Reading a nanobody's interface with a bacterial acetyltransferase

The surface this nanobody covers on a bacterial acetyltransferase mixes aromatic and aliphatic side chains with acidic ones and exposed backbone. All structures and binding outcomes here come from computation, and none from measurement.

Target: MTSVEPDARPSSESHAIDVEPVRTPEELELVYEIRREVFDQEQHLTTWVRDFPEDEHSLNVLAWMDGQAVGTGRVSLWGDEAQIAWVAVRKPYRGQGVGRAVMHYLIRWAREHGARIVTLNAQTHALGFYQKLGFRPIGRPFYMAHIEHQLMELELRPREAEGGVA

Starting nanobody: QVQLVETGGGLVQPGGSLRLSCAASGFDFENSYMGWARQVPGKGLEWVSYISLRGNALYQDSVKGRFTISRDNAKSTVYLQMNSLKPEDTAVYYCATIVAFASMGGYHVSWGQGTQVTVSS

In silico complex, binder last:
């Protein structure tokens, strides 16, 4: 099960969603708590997770609804390329636009920090969610933990001199 | 089956150079992030360099300016050019393919068997 569900239209009640950078150790603990809840406990995924040493080139965010941390995501910079990972929304808060709000924040941050493309590996049942954000599949799907995944890419700004004429 | 085979290790004097190669097969190499890590004697495993599918690279601070990672998608091969080698670069160097997940959490790393680099006079 993906940490990000396809967006559903909000109910007749509107709830403000605030996405904020993680700035404190306490906020980082909330990120890890949400990750454990969504990936370890709910999805029963293996402990393939390893800390990667690019933390100083990345941003974690929390999504807040009604004063509660309800979602998270991470973006890492690789020169003019950004990679999004660790997108998760707590189960009771899905279908209310949290995942979309996280993605919009991370994409905007990537653009503001000079990224020209954003990549991510999506579970294939969630392709529609990412396609609505402008992501396109590249390469072939692959299996990991018995779930099919697809590498996806979003171009933030077309290269001005693109093409074989140059 | 992912298969990663490192070559190019050996004994070299301080200040010398080596070029490591990693031949990859069994996966979609051109759409994969690749990297090098090393096992330094008396220390744990540490990353050295990573390269994105589009050729953007990250380096550990201790090797910046001395090491260069590159890839050749036509040959399914990633390289590590190591210049100005120092005794502290002595390690077993491992090639890796890295997949970072948006919706499954974390990343998965597949490793080669490693190649020994020894910097000694």
């Amino acid at each position: 099960m993906t940490s990000v569900e396809p967006d559903a239209r909000p109910s007749s009640e509107s709830h403000a969603i605030d996405v904020e950078p993680v700035r404190t150790p306490e906020e980082l603990e909330l990120v890890y708590e949400i990750r454990r809840e969504v990936f370890d406990q709910e999805q029963h995924l293996t402990t393939w997770v390893r800390d990667f040493p690019e933390d100083e080139h990345s941003l974690n965010v929390l999504a807040w609804m009604d004063g509660q941390a309800v979602g998270t995501g991470r973006v890492s910079l690789w020169g003019d390329e950004a990679q999004i990972a660790w997108v998760a929304v707590r189960k009771p808060y899905r279908g209310q636009g949290v995942g979309r709000a996280v993605m919009h924040y991370l994409i905007r941050w990537a653009r503001e920090h000079g990224a020209r493309i954003v990549t991510l590996n999506a579970q294939t049942h969630a392709l529609g969610f990412y396609q609505k954000l402008g992501f396109r599949p590249i390469g072939r799907p692959f299996y990991m933990a018995h779930i099919e995944h697809q590498l996806m890419e979003l171009e933030l700004r077309p290269r001005e001199a693109e093409g074989g004429v140059a | 089956q992912v298969q990663l085979v490192e070559t190019g290790g050996g004994l070299v004097q301080p200040g010398g150079s080596l070029r490591l190669s990693c031949a990859a097969s069994g996966f979609d190499f051109e759409n994969s992030y690749m990297g090098w890590a090393r096992q330094v004697p008396g220390k744990g495993l540490e990353w050295v360099s990573y390269i994105s599918l589009r050729g953007n690279a990250l380096y550990q601070d201790s090797v910046k300016g001395r090491f260069t990672i590159s890839r050749d998608n036509a040959k399914s091969t990633v390289y590590l050019q190591m210049n100005s080698l120092k005794p502290e670069d002595t390690a077993v160097y491992y090639c890796a393919t890295i997949v970072a997940f948006a919706s499954m959490g974390g990343y998965h790393v597949s490793w080669g068997q490693g190649t020994q680099v020894t910097v000694s006079s």

Numbering runs sequentially along each chain, not by an antibody scheme. Each round alters the template, the best design so far, and is compared with it. Substituted residues are always the binder's, and the partners they touch are the target's. Binder positions 28–33 lie in CDR1, 50–58 in CDR2 and 99–108 in CDR3.

Q: N31 rests on L151, and M104 on A145 and H149. What does N31→Y/M104→S do?

A: The design ranks better and becomes the template. Y31 spreads over I138, G139 and L151, while S104 hydrogen-bonds to Q123 and H149. A broad ring plausibly suits the nonpolar patch, and a small hydroxyl the polar pair.

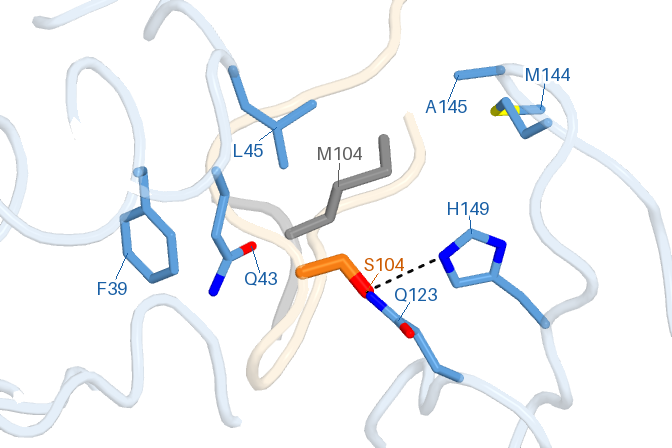
Binder M104→S near target Q123, A145 and H149, with the old side chain gray, the new one orange and target residues blue. Dashes in these pictures mark polar contacts in a single prediction; some don't hold up in repeat predictions, and the text doesn't count them.

Q: Y31 covers the L151 patch, Y33 touches W78 and Q83 and hydrogen-bonds to E81 and T119, and G106 grazes W86. How does Y31→T/Y33→T/G106→V fare?

A: Computed binding goes down sharply. T31 has no steady partner and T33 keeps only W78. V106 reaches L45 and M144, which apparently cannot offset the lost coverage.

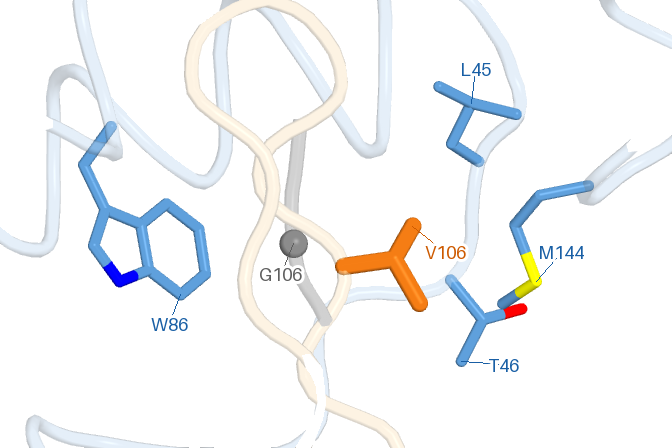
Binder G106→V near target L45, W86 and M144.

Q: Y50 lies against F52, P53 and W78, R54 against E81 and I117, and Y107 against F52 and W86, with a hydrogen bond to R74. What follows from Y50→R/R54→S/Y107→P?

A: It ranks worse. R50 keeps only W78, P107 only W86, and S54 scarcely reaches E81. Thinner packing may be responsible.

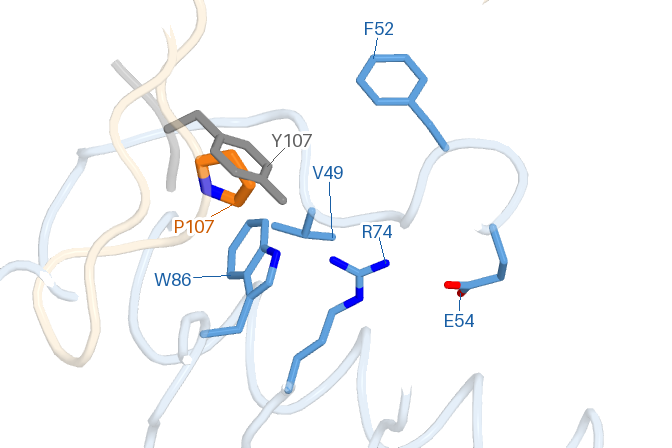
Binder Y107→P near target F52, R74 and W86.

Q: D28 hydrogen-bonds to the R140 backbone, Y50 meets F52, P53 and W78, and L53 brushes E81 and L151. What about D28→P/Y50→H/L53→K?

A: This is predicted to weaken binding. K53 forms a salt bridge with E153, but P28 trades its hydrogen bond for contact with F142, and H50 retains only F52. Leaving W78 may be costly.

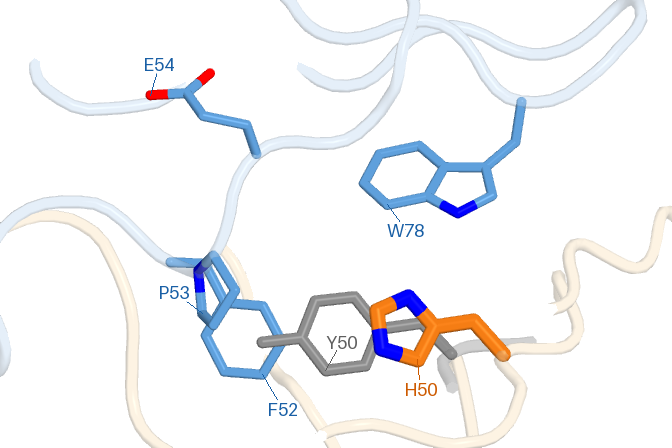
Binder Y50→H near target F52, P53 and W78.

Q: N56 hydrogen-bonds to D80, E81 and the backbone of W78, and H108 rests on M144. What does N56→T/H108→V bring?

A: Computed binding goes down. T56 bonds to E81 and R159 but leaves W78 and D80, while V108 touches W48 and M144. Asparagine's amide probably fits this site better.

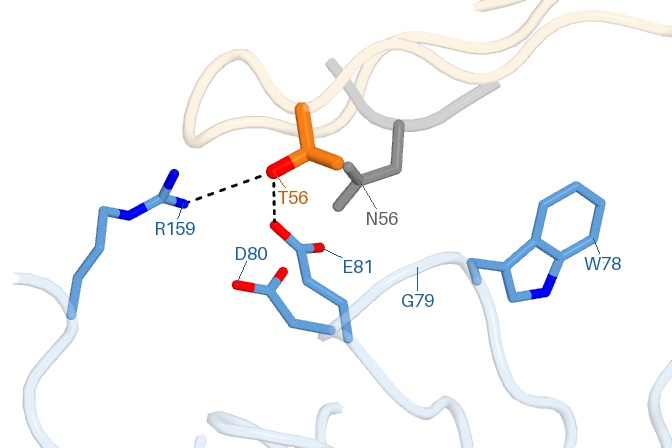
Binder N56→T near target W78, D80, E81 and R159.

Q: Y50 touches F52, P53 and W78, and V99 touches N121, F142 and M144. A102 sits against L120 and pairs its backbone with W86, V87 and N121. How does Y50→W/V99→F/A102→M rank?

A: It ranks far worse. W50 and F99 keep most of their partners, but M102 turns to V87, Y130 and the target's M103, losing the backbone pairing. The longer side chain likely pushes the loop out of register.

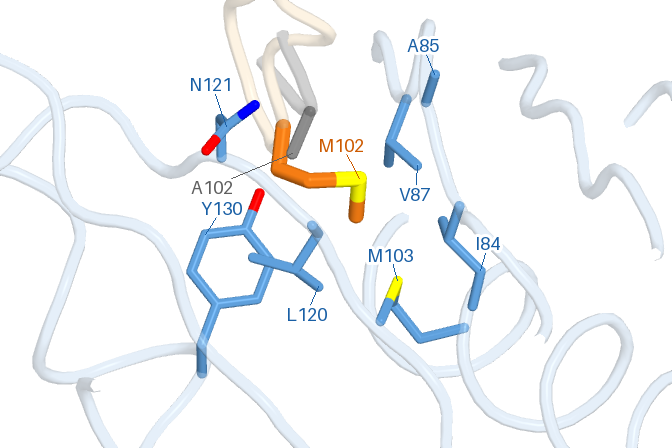
Binder A102→M near target V87, L120, N121 and Y130.

Q: Y33 engages W78, E81, Q83 and T119, A102 makes its backbone pairing, and G106 skims W86. What happens with Y33→M/A102→L/G106→A?

A: Computed binding drops steeply, and the pose shifts. M33 packs without hydrogen bonds and A106 makes little contact. L102 reaches Y130, but it and the binder's F101 lose their backbone pairing, again suggesting too much bulk at 102.

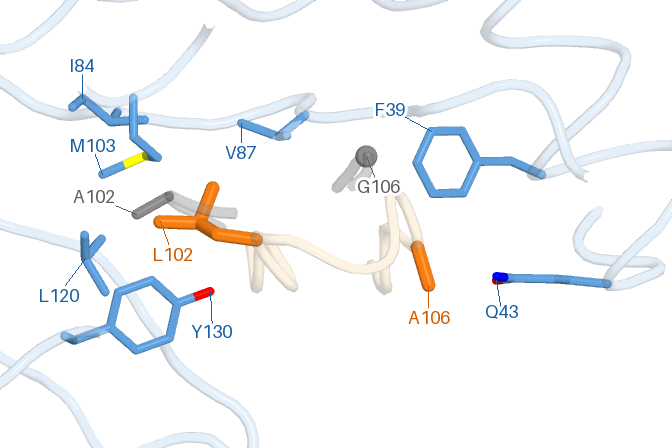
Binder A102→L/G106→A near target F39, V87, L120 and Y130, with the old binder laid onto the new pose.

Q: L53 barely meets E81 and L151, L58 touches E54 and W78, and Y107 contacts F52, W86 and R74. What of L53→R/L58→W/Y107→R?

A: It ranks about the same, so the template stays. R53 forms salt bridges with E81 and E153, R107 does so with E54 and D55, and W58 meets P53, E56 and W78. Repulsion between R107 and the target's R74 may cancel some of the benefit.

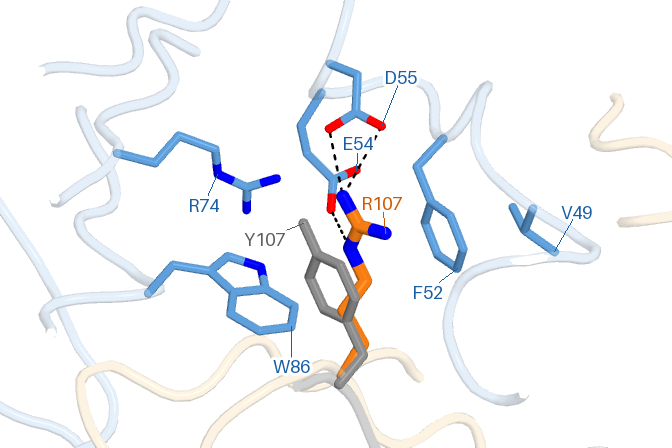
Binder Y107→R near target F52, E54, D55 and R74.

Q: F101 pairs its backbone with W86 and lies on M144 and H149, G106 grazes W86, and Y107 contacts F52, W86 and R74. What does F101→Y/G106→E/Y107→G do?

A: It is predicted to weaken binding greatly, and the binder repositions. Y101 touches only N121, E106 meets L45 and Q123, and G107 bonds to T47. Losing the anchor at 101 is a plausible cause.

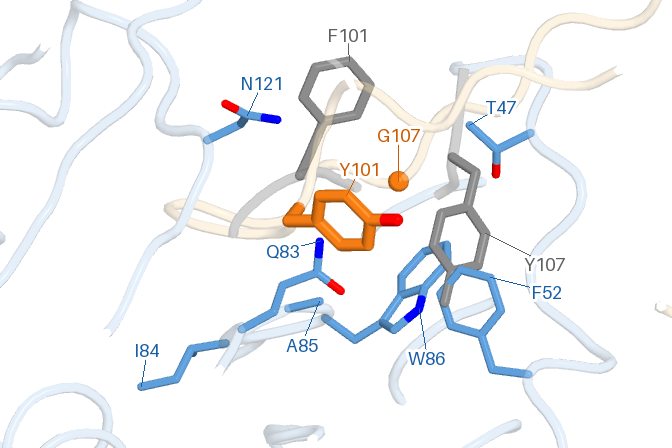
Binder F101→Y/Y107→G near target T47, W86 and N121.

Q: Y50 rests on F52, P53 and W78, L53 hardly touches E81 and L151, and S103 lies loosely near F39, V87 and Y130. How does Y50→F/L53→F/S103→G fare?

A: Computed binding goes up, and this becomes the template. F53 settles on T119, I138 and L151, F50 keeps W78, and G103 makes only faint contact. The added nonpolar packing at 53 is a likely contributor, though it is not tested alone.

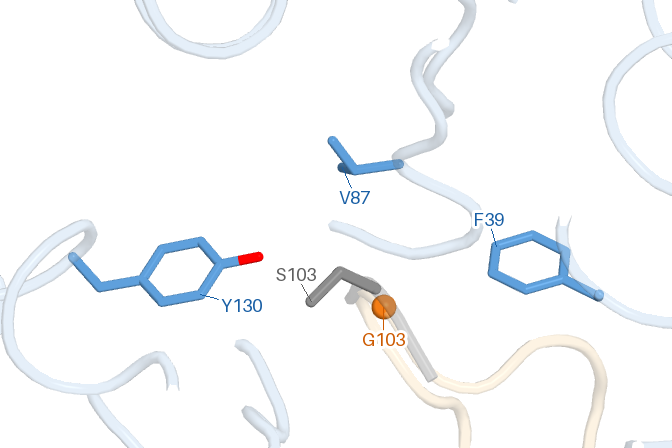
Binder S103→G near target F39, V87 and Y130.

Q: Y31 covers I138, G139 and L151, G103 touches little, and Y107 hydrogen-bonds to R74. What comes of Y31→L/G103→L/Y107→R?

A: The design ranks far worse. L31 holds only L151, L103 presses on V87, F129 and Y130, and R107 pairs with E54 beside the like-charged R74. Since R107 also appears in an unchanged result, the leucines are the likelier culprits.

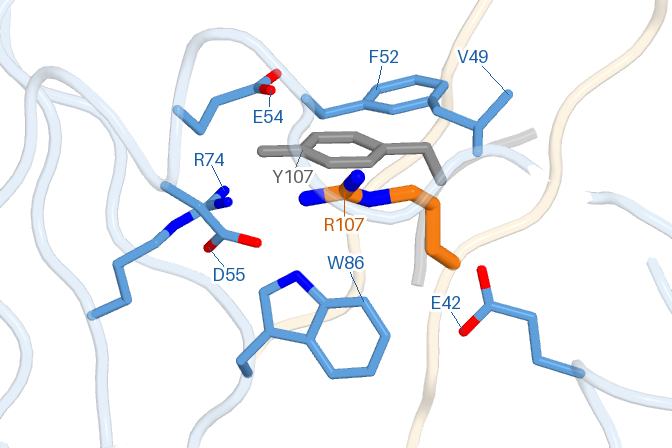
Binder Y107→R near target F52, E54, R74 and W86.

Q: L58 lies on W78, the A100 backbone bonds to N121, and Y107 bonds to R74. What about L58→H/A100→I/Y107→D?

A: Computed binding goes down, although I100 adds packing on W78, Q83 and A85 and D107 forms a salt bridge with R74. H58 loses its hold on W78 and the binder's F53 leaves T119, which may outweigh those gains.

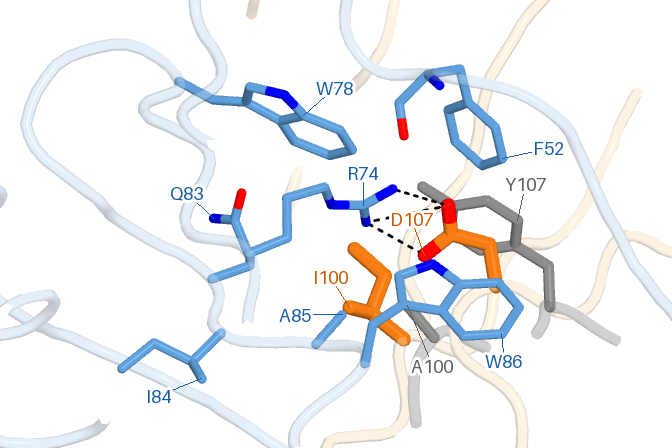
Binder A100→I/Y107→D near target R74, W78, Q83 and A85.

Q: Y31 covers the L151 patch, and G105 just brushes F39 and W86. How does Y31→G/G105→N rank?

A: It ranks far worse. N105 reaches Q123, but G31 barely meets L151. Uncovering that patch probably hurts, and the loop may also need glycine's flexibility at 105.

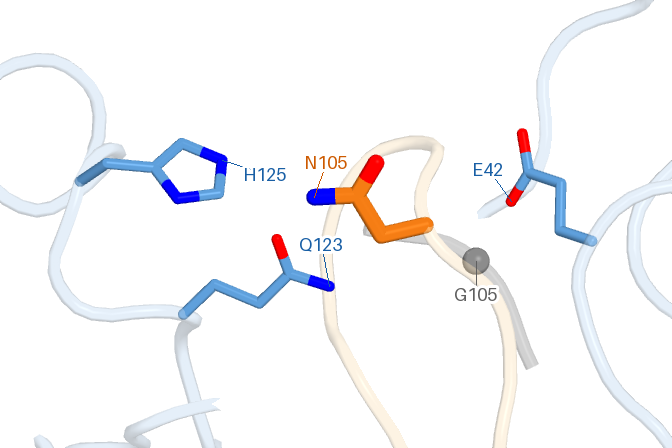
Binder G105→N near target E42, Q123 and H125, with the old binder laid onto the new pose.

Q: D28 barely reaches R140, Y31 covers its patch, and R54 touches E81 and I117 with a salt bridge to E153. What does D28→Y/Y31→L/R54→K do?

A: This set is predicted to weaken binding. Y28 engages R140, and K54 keeps I117 and E153 but drops E81. L31 only skims the patch, again suggesting that a ring serves better there.

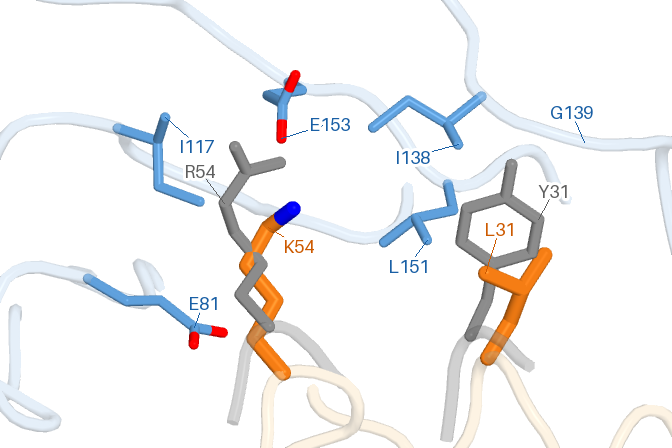
Binder Y31→L/R54→K near target E81, I138, L151 and E153.

Q: R54 contacts E81, I117 and E153, G103 touches little, and S104 hydrogen-bonds to Q123 and H149. What follows from R54→K/G103→W/S104→Y?

A: It ranks worse. K54 again lacks E81, W103 reaches V87, V89 and G99, and Y104 loses serine's hydrogen bonds. This stretch of CDR3 seems to suit small residues.

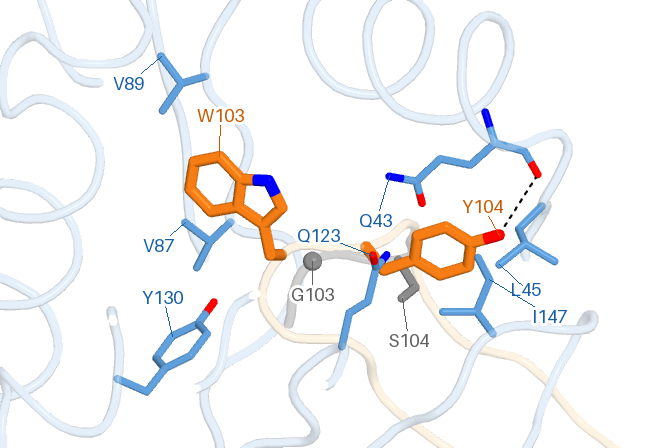
Binder G103→W/S104→Y near target V87, V89 and Q123.

Q: Y33 engages W78, E81, Q83 and T119, G106 grazes W86, and Y107 bonds to R74. How does Y33→N/G106→R/Y107→T fare?

A: It is predicted to strengthen binding and becomes the template. R106 lies against W86, as arginine often does with aromatic rings, and the binder's F101 gains N121. N33 and T107 hardly touch the target, so neither tyrosine is indispensable, and the contacts explain the gain only partly.

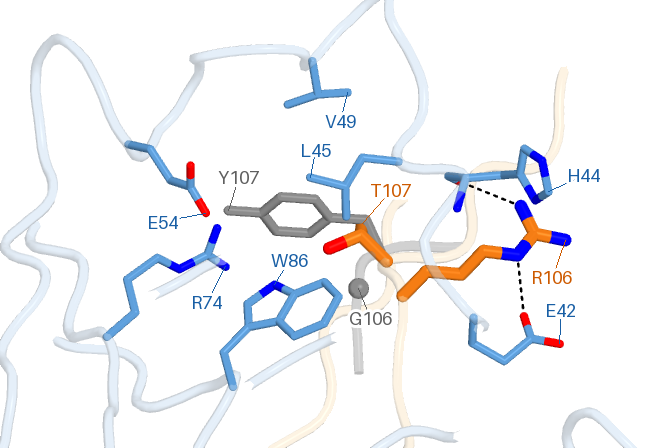
Binder G106→R/Y107→T near target E42, R74 and W86.

Q: F50 and S52 rest on W78, S52 also bonds to E81, and R106 lies on W86. What happens with F50→M/S52→R/R106→W?

A: Computed binding goes down sharply. M50 adds the target's F52 and P53, and R52 forms a salt bridge with E81, but W106 meets W86 only through a backbone hydrogen bond. The binder's R54 and N56 lose their links to E81, perhaps crowded out by R52.

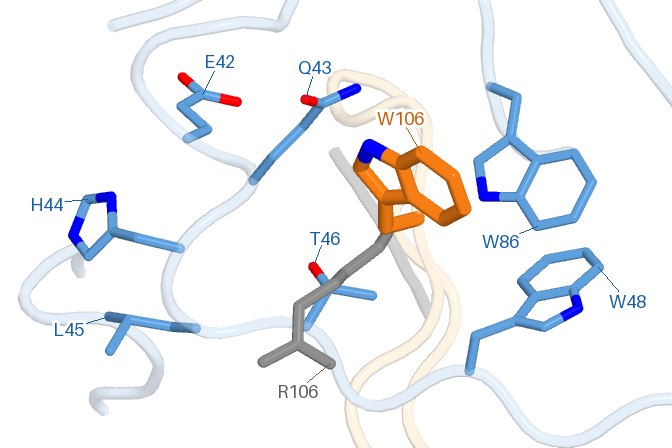
Binder R106→W near target L45, W48 and W86.

The best design carries N31→Y/Y33→N/Y50→F/L53→F/S103→G/M104→S/G106→R/Y107→T. It ranks far better than the start, and its interface is predicted with confidence.

Final nanobody: QVQLVETGGGLVQPGGSLRLSCAASGFDFEYSNMGWARQVPGKGLEWVSFISFRGNALYQDSVKGRFTISRDNAKSTVYLQMNSLKPEDTAVYYCATIVAFAGSGRTHVSWGQGTQVTVSS

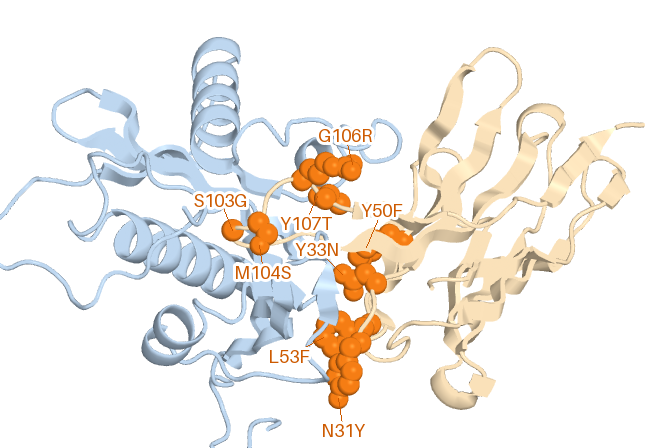
The whole final complex, with the target pale blue, the binder pale orange and side chains that differ from the start as orange spheres.

Because the substitutions come in groups, the preferences they reveal are inferences. The predictions favor a CDR3 whose backbone at 100–102 bonds to the target's W86, V87 and N121. That goes with phenylalanine at binder position 101 against M144 and H149, alanine at 102, glycine at 103, serine at 104 for Q123 and H149, and arginine at 106 on W86.

They also favor aromatic rings at binder positions 31 and 53 over the target's I138 and L151. The binder's F50 and L58 cover target W78, while its S52, R54 and N56 surround target E81. Positions 33 and 107 can manage with little contact. The predictions argue against bulk at 102–104, against giving up the ring at 31, and against adding salt bridges at the expense of existing packing and hydrogen bonds.